Client: How does a nanobody grip a surface where acidic side chains lie among histidines and small hydrophobic patches? That is the problem at this site, mostly β-sheet, on an acylphosphatase from Pseudomonadota.

The target is: MIEEVVVHLIVHGRVQGVGYRAFVEREATRRDLQGWVRNCADGTVEALLTGNAAVVEDMIAACRRGPFGARVDAIERAPGHASALKDRRPGQAFSVLPTI

The starting nanobody is: EVQLVESGGGLVQPGGSLRLSCAASGFTISSYYMHWVRQAPGKGLEWIGRISRSGDTLYAPSLKSLVTISRDNSKNTLYLQMNSLRAEDTATYYCIRRIFGSIHFERPHWGQGTTVTVSS

Folding the sequences together gives this model.
């Protein structure tokens, strides 16, 4: 039985203006993960990741590395809620959402 | 109405210490993740750290030995203690309220900021 998880992330550091959201979208899509990513006005990147537990852990490791130019100071994680998947853009498994 | 009011900024000499306060109203501070960020003149936002709902703290690695975040739940107030201040600590400091790990979605709430100037 494949274990499915929903994880909510907040990424701190120099993570805006460095291609971080595009990196997250690309890496999540490669892994067939569902969810979304967005910038927040406080300088963070927020993400929801849904999929196989082991794949999500690998994705989080990728987020810790980030793209060239990023400096990830910390990633906070908590259990997410599948109802938050409704925030995705229609027809997309993984979305880049507007900044909040 | 949610409000965050930072105070305690001012002019301080290099090597000095300063404690900033963030008075919260319209919500219970211990029900949220509370963060400190700063912005030096002409620079982007820099995250300092946060205190979780349970009181656990997490700091930016470069600042971990220099700062302490705490709160007084009876006064609904968040604190930032800064030690060994340097010129590069000159910035406007903001406290931020976040919802995290909840079904609810919310943009971060900001205070107005308090300015710290480190100068001899």
């Amino acid at each position: 039985m494949i274990e499915e998880v929903v994880v909510h992330l907040i990424v701190h550091g120099r993570v805006q203006g460095v291609g971080y959201r595009a990196f997250v979208e690309r890496e999540a899509t490669r892994r067939d993960l569902q969810g979304w990513v967005r910038n927040c006005a406080d300088g963070t990147v927020e993400a929801l990741l849904t999929g196989n537990a082991a794949v999500v852990e690998d994705m989080i490791a990728a987020c810790r590395r980030g793209p060239f130019g990023a400096r990830v100071d910390a990633i906070e994680r908590a259990p997410g809620h599948a109802s938050a998947l409704k925030d995705r853009r229609p027809g997309q498994a993984f979305s880049v959402l507007p900044t909040i | 109405e949610v409000q965050l009011v930072e105070s305690g900024g001012g002019l301080v000499q290099p090597g000095g210490s300063l404690r900033l306060s963030c008075a919260a109203s319209g919500f219970t501070i211990s029900s949220y993740y509370m963060h400190w960020v700063r912005q030096a003149p002409g620079k982007g936002l820099e995250w300092i750290g946060r205190i979780s709902r349970s009181g656990d703290t997490l700091y930016a690695p470069s600042l971990k030995s220099l700062v302490t975040i705490s709160r007084d739940n009876s006064k609904n107030t968040l604190y930032l203690q800064m030690n060994s201040l340097r010129a590069e600590d000159t910035a406007t400091y903001y406290c931020i309220r976040r919802i995290f790990g909840s079904i609810h979605f919310e943009r971060p709430h900001w205070g107005q900021g308090t300015t710290v100037t480190v100068s001899s």

Consultant: It has to cover the nonpolar patches while giving any buried charge a partner. Every statement about binding here rests on computed assessments of predicted structures, with nothing measured. Numbering runs sequentially along each chain and follows no antibody scheme. Each step alters the parent sequence, meaning the best design so far.

Client: Binder Arg50, in CDR2, forms a salt bridge with target Glu76. What does R50K do?

Consultant: Predicted binding is greatly reduced, and no reliable pose emerges. Lysine keeps the charge, so arginine's reach or hydrogen-bonding geometry probably matters.

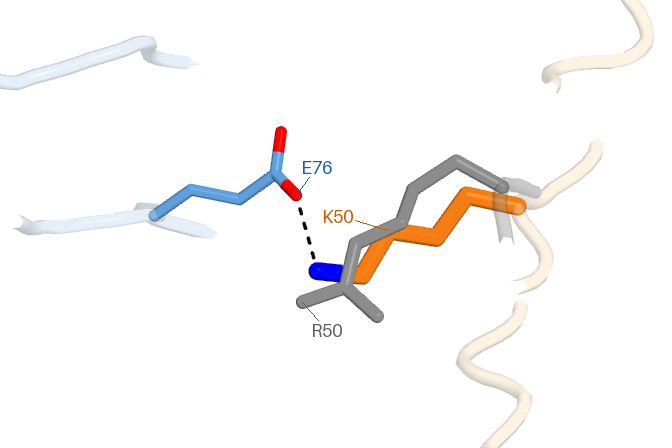
R50K beside target Glu76, with the old side chain gray, the new one orange and target residues blue. Only one of the repeated predictions is pictured each time, with dashes for its possible hydrogen bonds; a bond that most other predictions lack is treated as absent in the text.

Client: And I96V, where the binder's CDR3 rests against target Asp42?

Consultant: The modelled interaction gets much weaker, with no dependable placement. Valine is only one carbon smaller, which suggests a close fit here.

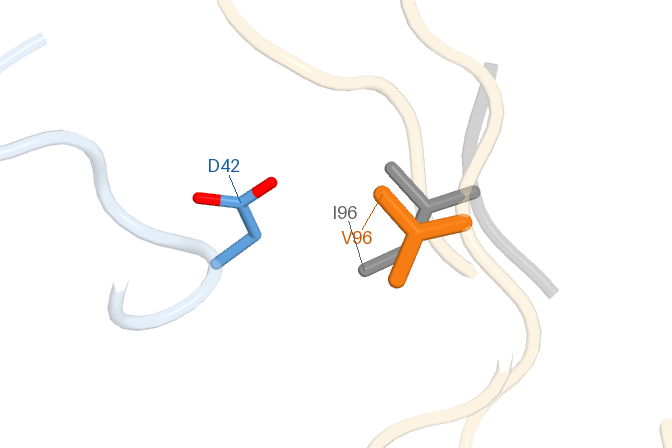
I96V with target Asp42.

Client: Binder His35, in CDR1, only grazes target His12 and Glu76. What about H35T?

Consultant: It comes out far behind in the prediction, with an uncertain pose. Such slight contacts don't explain that; the histidine may support neighbouring binder side chains.

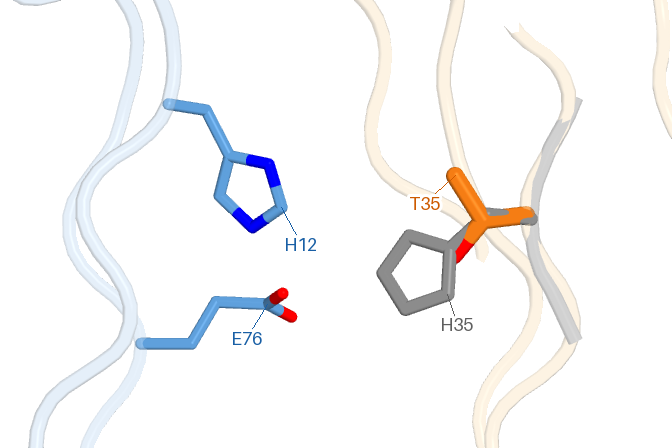
H35T with target His12 and Glu76.

Client: R50K/I96R/F100H alters the binder's contacts with target Glu76 and Asp42, plus Phe100, which covers target His8, Ile10, Glu76, Arg77 and Ala78. How does it fare?

Consultant: It is predicted to bind far worse, without a trustworthy pose. R50K alone is already damaging, so the other changes can't be judged.

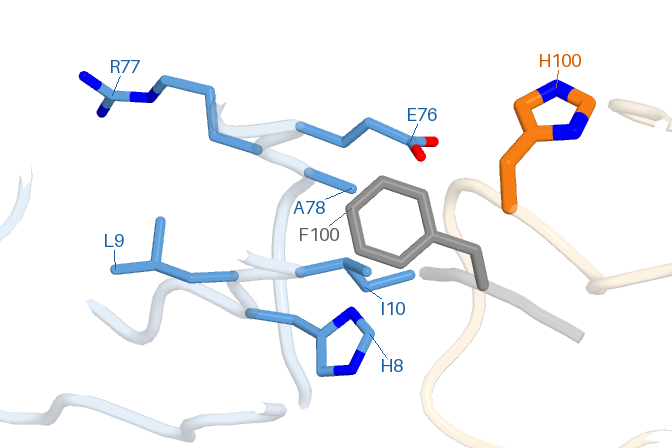
F100H with target His8, Ile10, Glu76 and Ala78.

Client: Binder Arg98 forms salt bridges with target Asp42 and Glu46 and hydrogen-bonds to Thr44. What follows from R98D?

Consultant: This is expected to be a much weaker binder, and it finds no convincing position. A carboxylate would probably repel the acids that arginine pairs with.

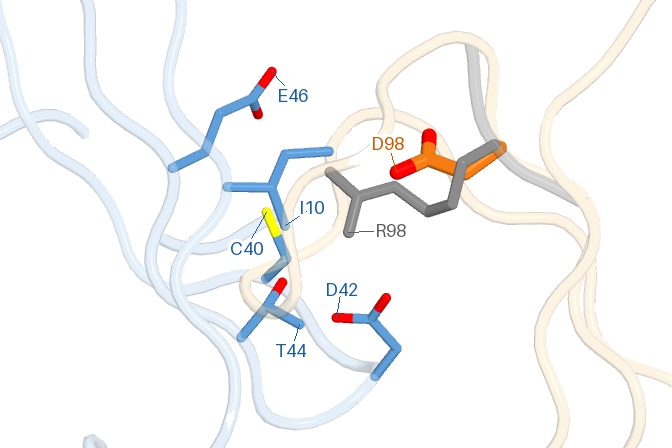
R98D laid onto the parent's pose, near target Asp42, Thr44 and Glu46.

Client: What about F100L, replacing the binder ring that lies across target His8, Ile10 and Glu76 through Ala78?

Consultant: Predicted binding is improved, and this becomes the parent sequence. Leu100 keeps those contacts except Arg77. Binder Arg98 now meets target Ile10, and the binder's Gly101 backbone hydrogen-bonds to target His81, while binder Leu58 leaves Glu76. A smaller hydrophobe may let the loop settle better.

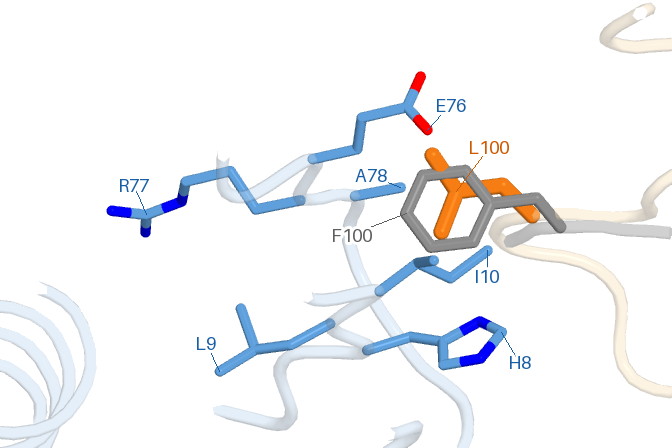
F100L with target His8, Ile10, Glu76 and Ala78.

Client: The next step is R98V/F105E/R107L. Binder Arg98 pairs with the acids, Phe105 touches target His8, Trp36 and Ala84, and binder Arg107 meets target Ile100.

Consultant: The modelled interaction gets far weaker, leaving no reliable pose. Lost salt bridges and a new charge on a largely nonpolar patch are both plausible causes, but they can't be separated.

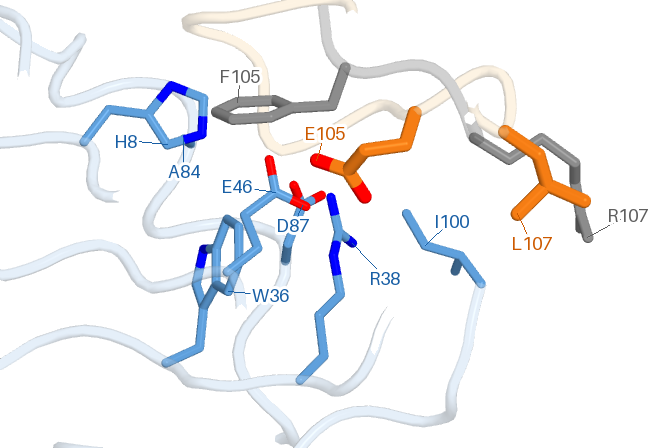
F105E/R107L laid onto the parent's pose, near target His8, Trp36, Ala84 and Ile100.

Client: Binder Leu100 sits against target His8, Ile10, Glu76 and Ala78. How does L100Y do?

Consultant: It is predicted to bind worse. Tyrosine hydrogen-bonds to Glu76 and retains Ile10, but loses His8 and Ala78. The new bond apparently doesn't repay the poorer fit.

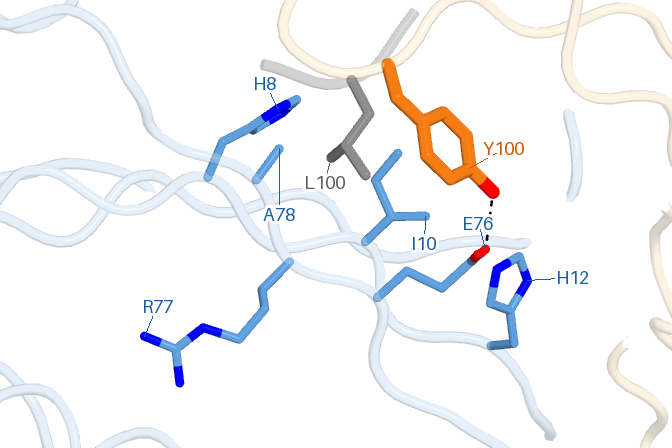
L100Y with target His8, Ile10, Glu76 and Ala78.

Client: And S102G, where the binder's serine just brushes target His81?

Consultant: It comes out ahead in the prediction and joins the parent sequence. Gly102 makes a backbone-to-backbone hydrogen bond with target Pro79, while binder Gly101 loses its bond to His81. Glycine may permit a turn that serine resists.

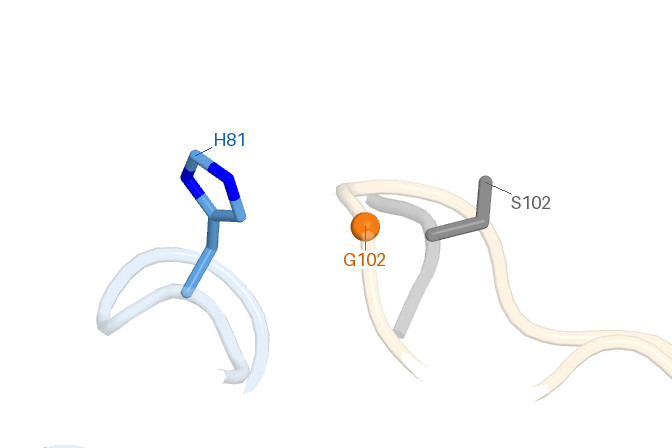
S102G with target His81.

Client: What does R50Y do at the binder's salt bridge to target Glu76?

Consultant: Predicted binding is sharply reduced, and the placement is uncertain. With lysine also unfavourable, this acid seems to need arginine's combination of charge and shape.

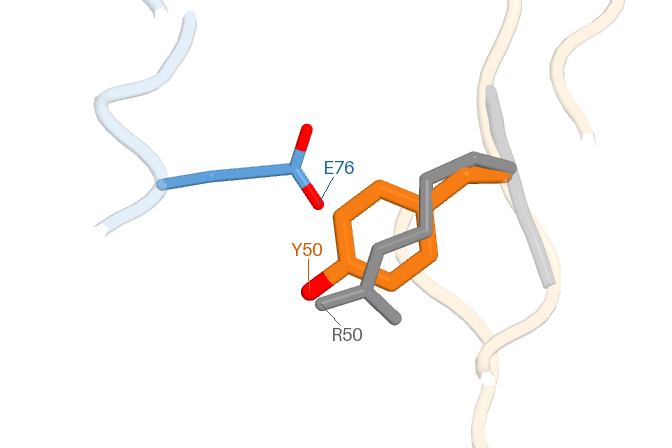
R50Y laid onto the parent's pose, beside target Glu76.

Client: Consider I99N/I103P/F105I. Binder Ile99 skims target His8 and Ile10; binder Ile103 rests on target His81; binder Phe105 contacts target His8, Trp36, Leu48 and Ala84.

Consultant: The modelled interaction gets stronger, so all three changes carry forward. Ile105 keeps the ring's partners except Leu48, Asn99 skims His8, and Pro103 lightly touches target His81 and Ser83. The backbones of binder Gly101 and Gly102 now both bond to His81. Proline may steady the loop, or isoleucine may fit better, but no single change can take the credit.

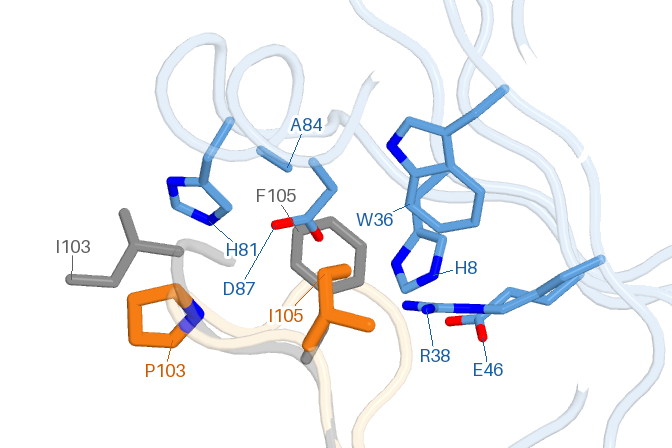
I103P/F105I with target His8, Trp36, His81 and Ala84.

Client: How about R98S/G102D/P103Y? In the binder, Arg98 holds the acids, Gly102 bonds to target His81, and Pro103 makes only glancing contact.

Consultant: That variant is expected to be a far weaker binder and has no dependable pose. Losing Arg98 may be enough, though either of the other changes could contribute.

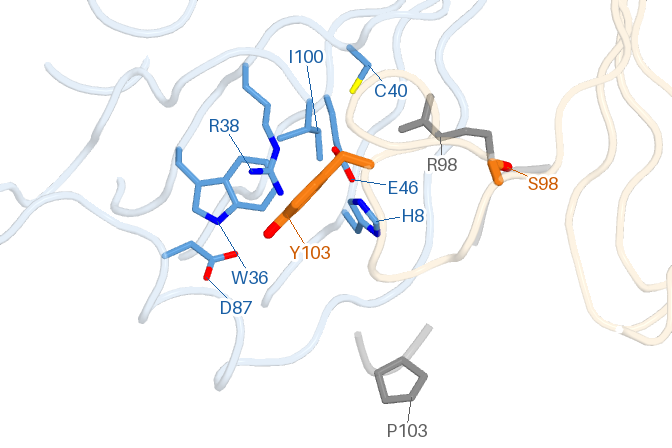
R98S/P103Y laid onto the parent's pose, with target His8, Trp36, Cys40 and Glu46.

Client: And Y33F/G102E/I105P? Binder Tyr33 grazes target Glu76, binder Gly102 bonds to target His81, and binder Ile105 covers target His8, Trp36 and Ala84.

Consultant: Predicted binding is reduced. Phe33 and Pro105 keep the same partners, and binder Pro103 gains contact with His81 and a backbone bond to target Ser83, but Glu102 loses the His81 bond. Giving up glycine is a plausible cause, though this step doesn't isolate it.

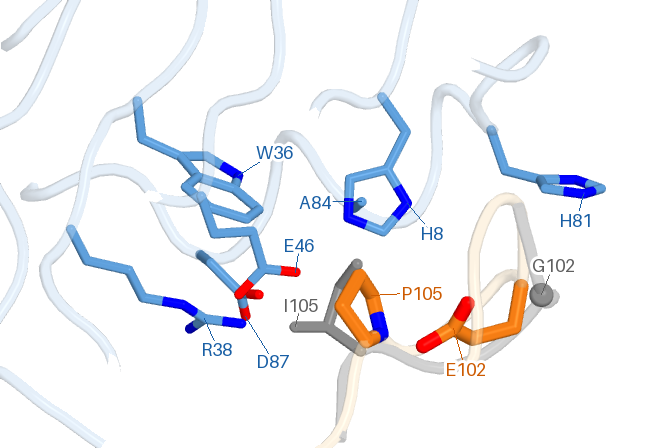
G102E/I105P with target His8, Trp36, His81 and Ala84.

Client: Binder Leu100 now contacts target His8, Ile10, Glu76, Arg77 and Ala78. What happens with L100N?

Consultant: It falls far behind in the prediction. Asparagine hardly engages the patch, binder Ile105 loses target Ala84, and binder Pro108 loses target Cys40. Since the size is similar, leucine's nonpolar character probably matters.

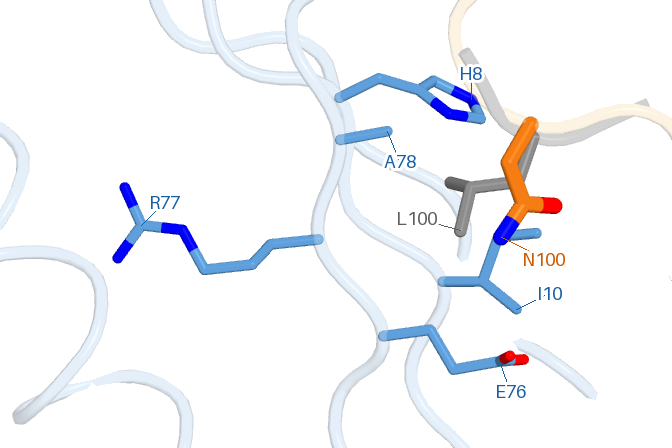
L100N with target His8, Ile10, Glu76 and Ala78.

Client: The backbone of binder Gly101 hydrogen-bonds to target His8 and His81. What about G101I?

Consultant: It is predicted to bind much worse, with no credible pose. A branched side chain probably crowds the sheet or prevents the backbone shape those bonds require.

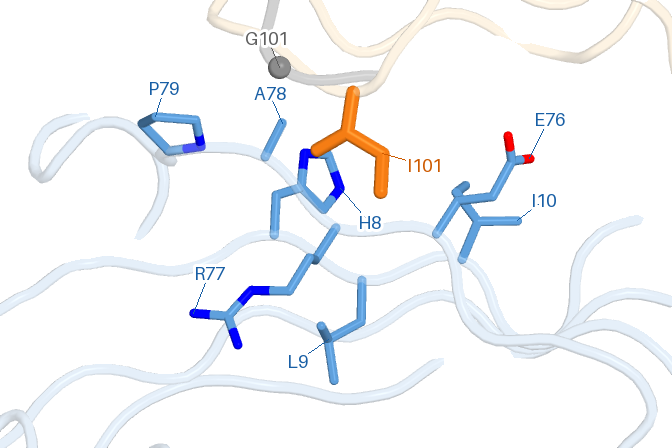
G101I with target His8, Ile10, Ala78 and Pro79.

Client: What does L100F do in this parent sequence, where the binder's leucine spans target His8, Ile10 and Glu76 through Ala78?

Consultant: The modelled interaction gets much weaker. The ring keeps those partners and adds target Leu9, but binder Gly101 and Ile105 both lose His8, and binder Arg98 loses Ile10. The extra bulk seems to win local contact at its neighbours' expense.

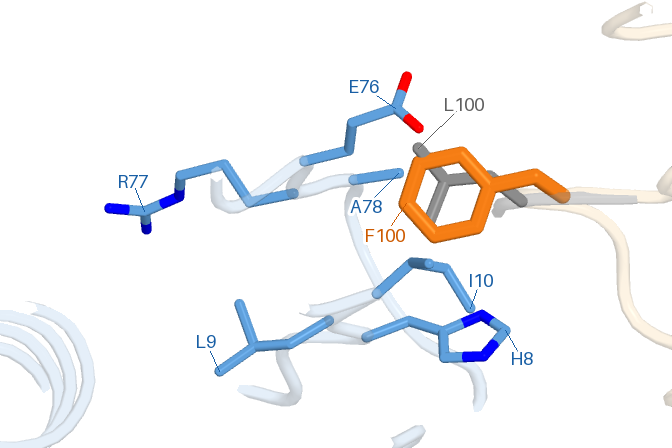
L100F with target His8, Leu9, Ile10 and Glu76.

Client: And G102Y, at the binder glycine whose backbone bonds to target His81?

Consultant: This is expected to be a weaker binder. Tyr102 merely brushes His81 and the bond disappears, although binder Pro103 gains contact there and binder Trp47 reaches target Asp73. As with serine, a side chain may hinder the turn.

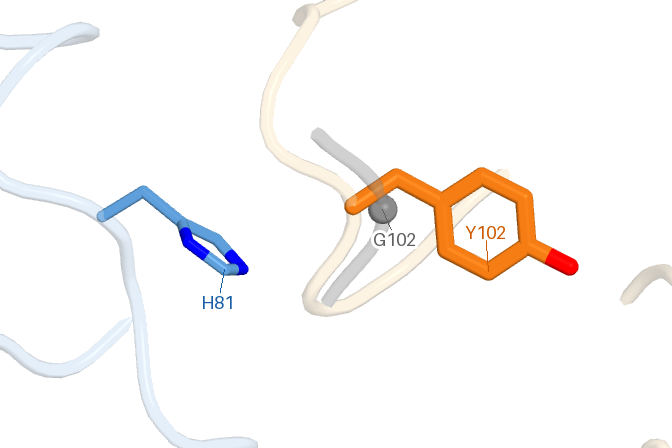
G102Y with target His81.

Client: Which design leads overall?

Consultant: The one carrying I99N/F100L/S102G/I103P/F105I. It is predicted to bind far better than the start, with a confidently modelled interface.

Its sequence is: EVQLVESGGGLVQPGGSLRLSCAASGFTISSYYMHWVRQAPGKGLEWIGRISRSGDTLYAPSLKSLVTISRDNSKNTLYLQMNSLRAEDTATYYCIRRNLGGPHIERPHWGQGTTVTVSS

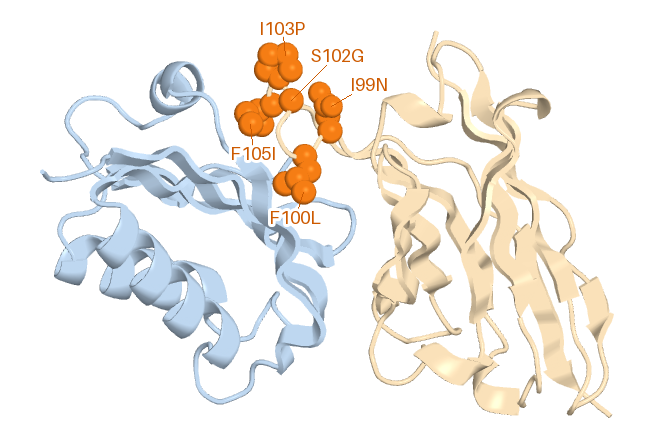
The whole final complex, target pale blue and binder pale orange, with side chains that differ from the start as orange spheres.

Client: So what does this target want from a binder?

Consultant: The predictions favor arginines facing its acids: binder Arg50 for target Glu76, and binder Arg98 for target Asp42 and Glu46. Binder Ile96 is preferred over valine beside Asp42, which is also surrounded by the binder's Leu45, Pro108 and Trp110. Binder Trp47 hydrogen-bonds to target His12, though it and those last three are never varied.

In CDR3, they favor a medium-sized aliphatic residue at 100, over target His8 and Ile10, followed by glycines at 101 and 102 whose backbones can reach the target's histidines. Binder Ile105 covers target Trp36 and Ala84, but is supported only as a set with binder Asn99 and Pro103.

They argue against replacing either arginine, putting an aromatic or polar residue at 100, or adding side chains to those glycines. They also favor keeping binder His35, however little of the target it touches.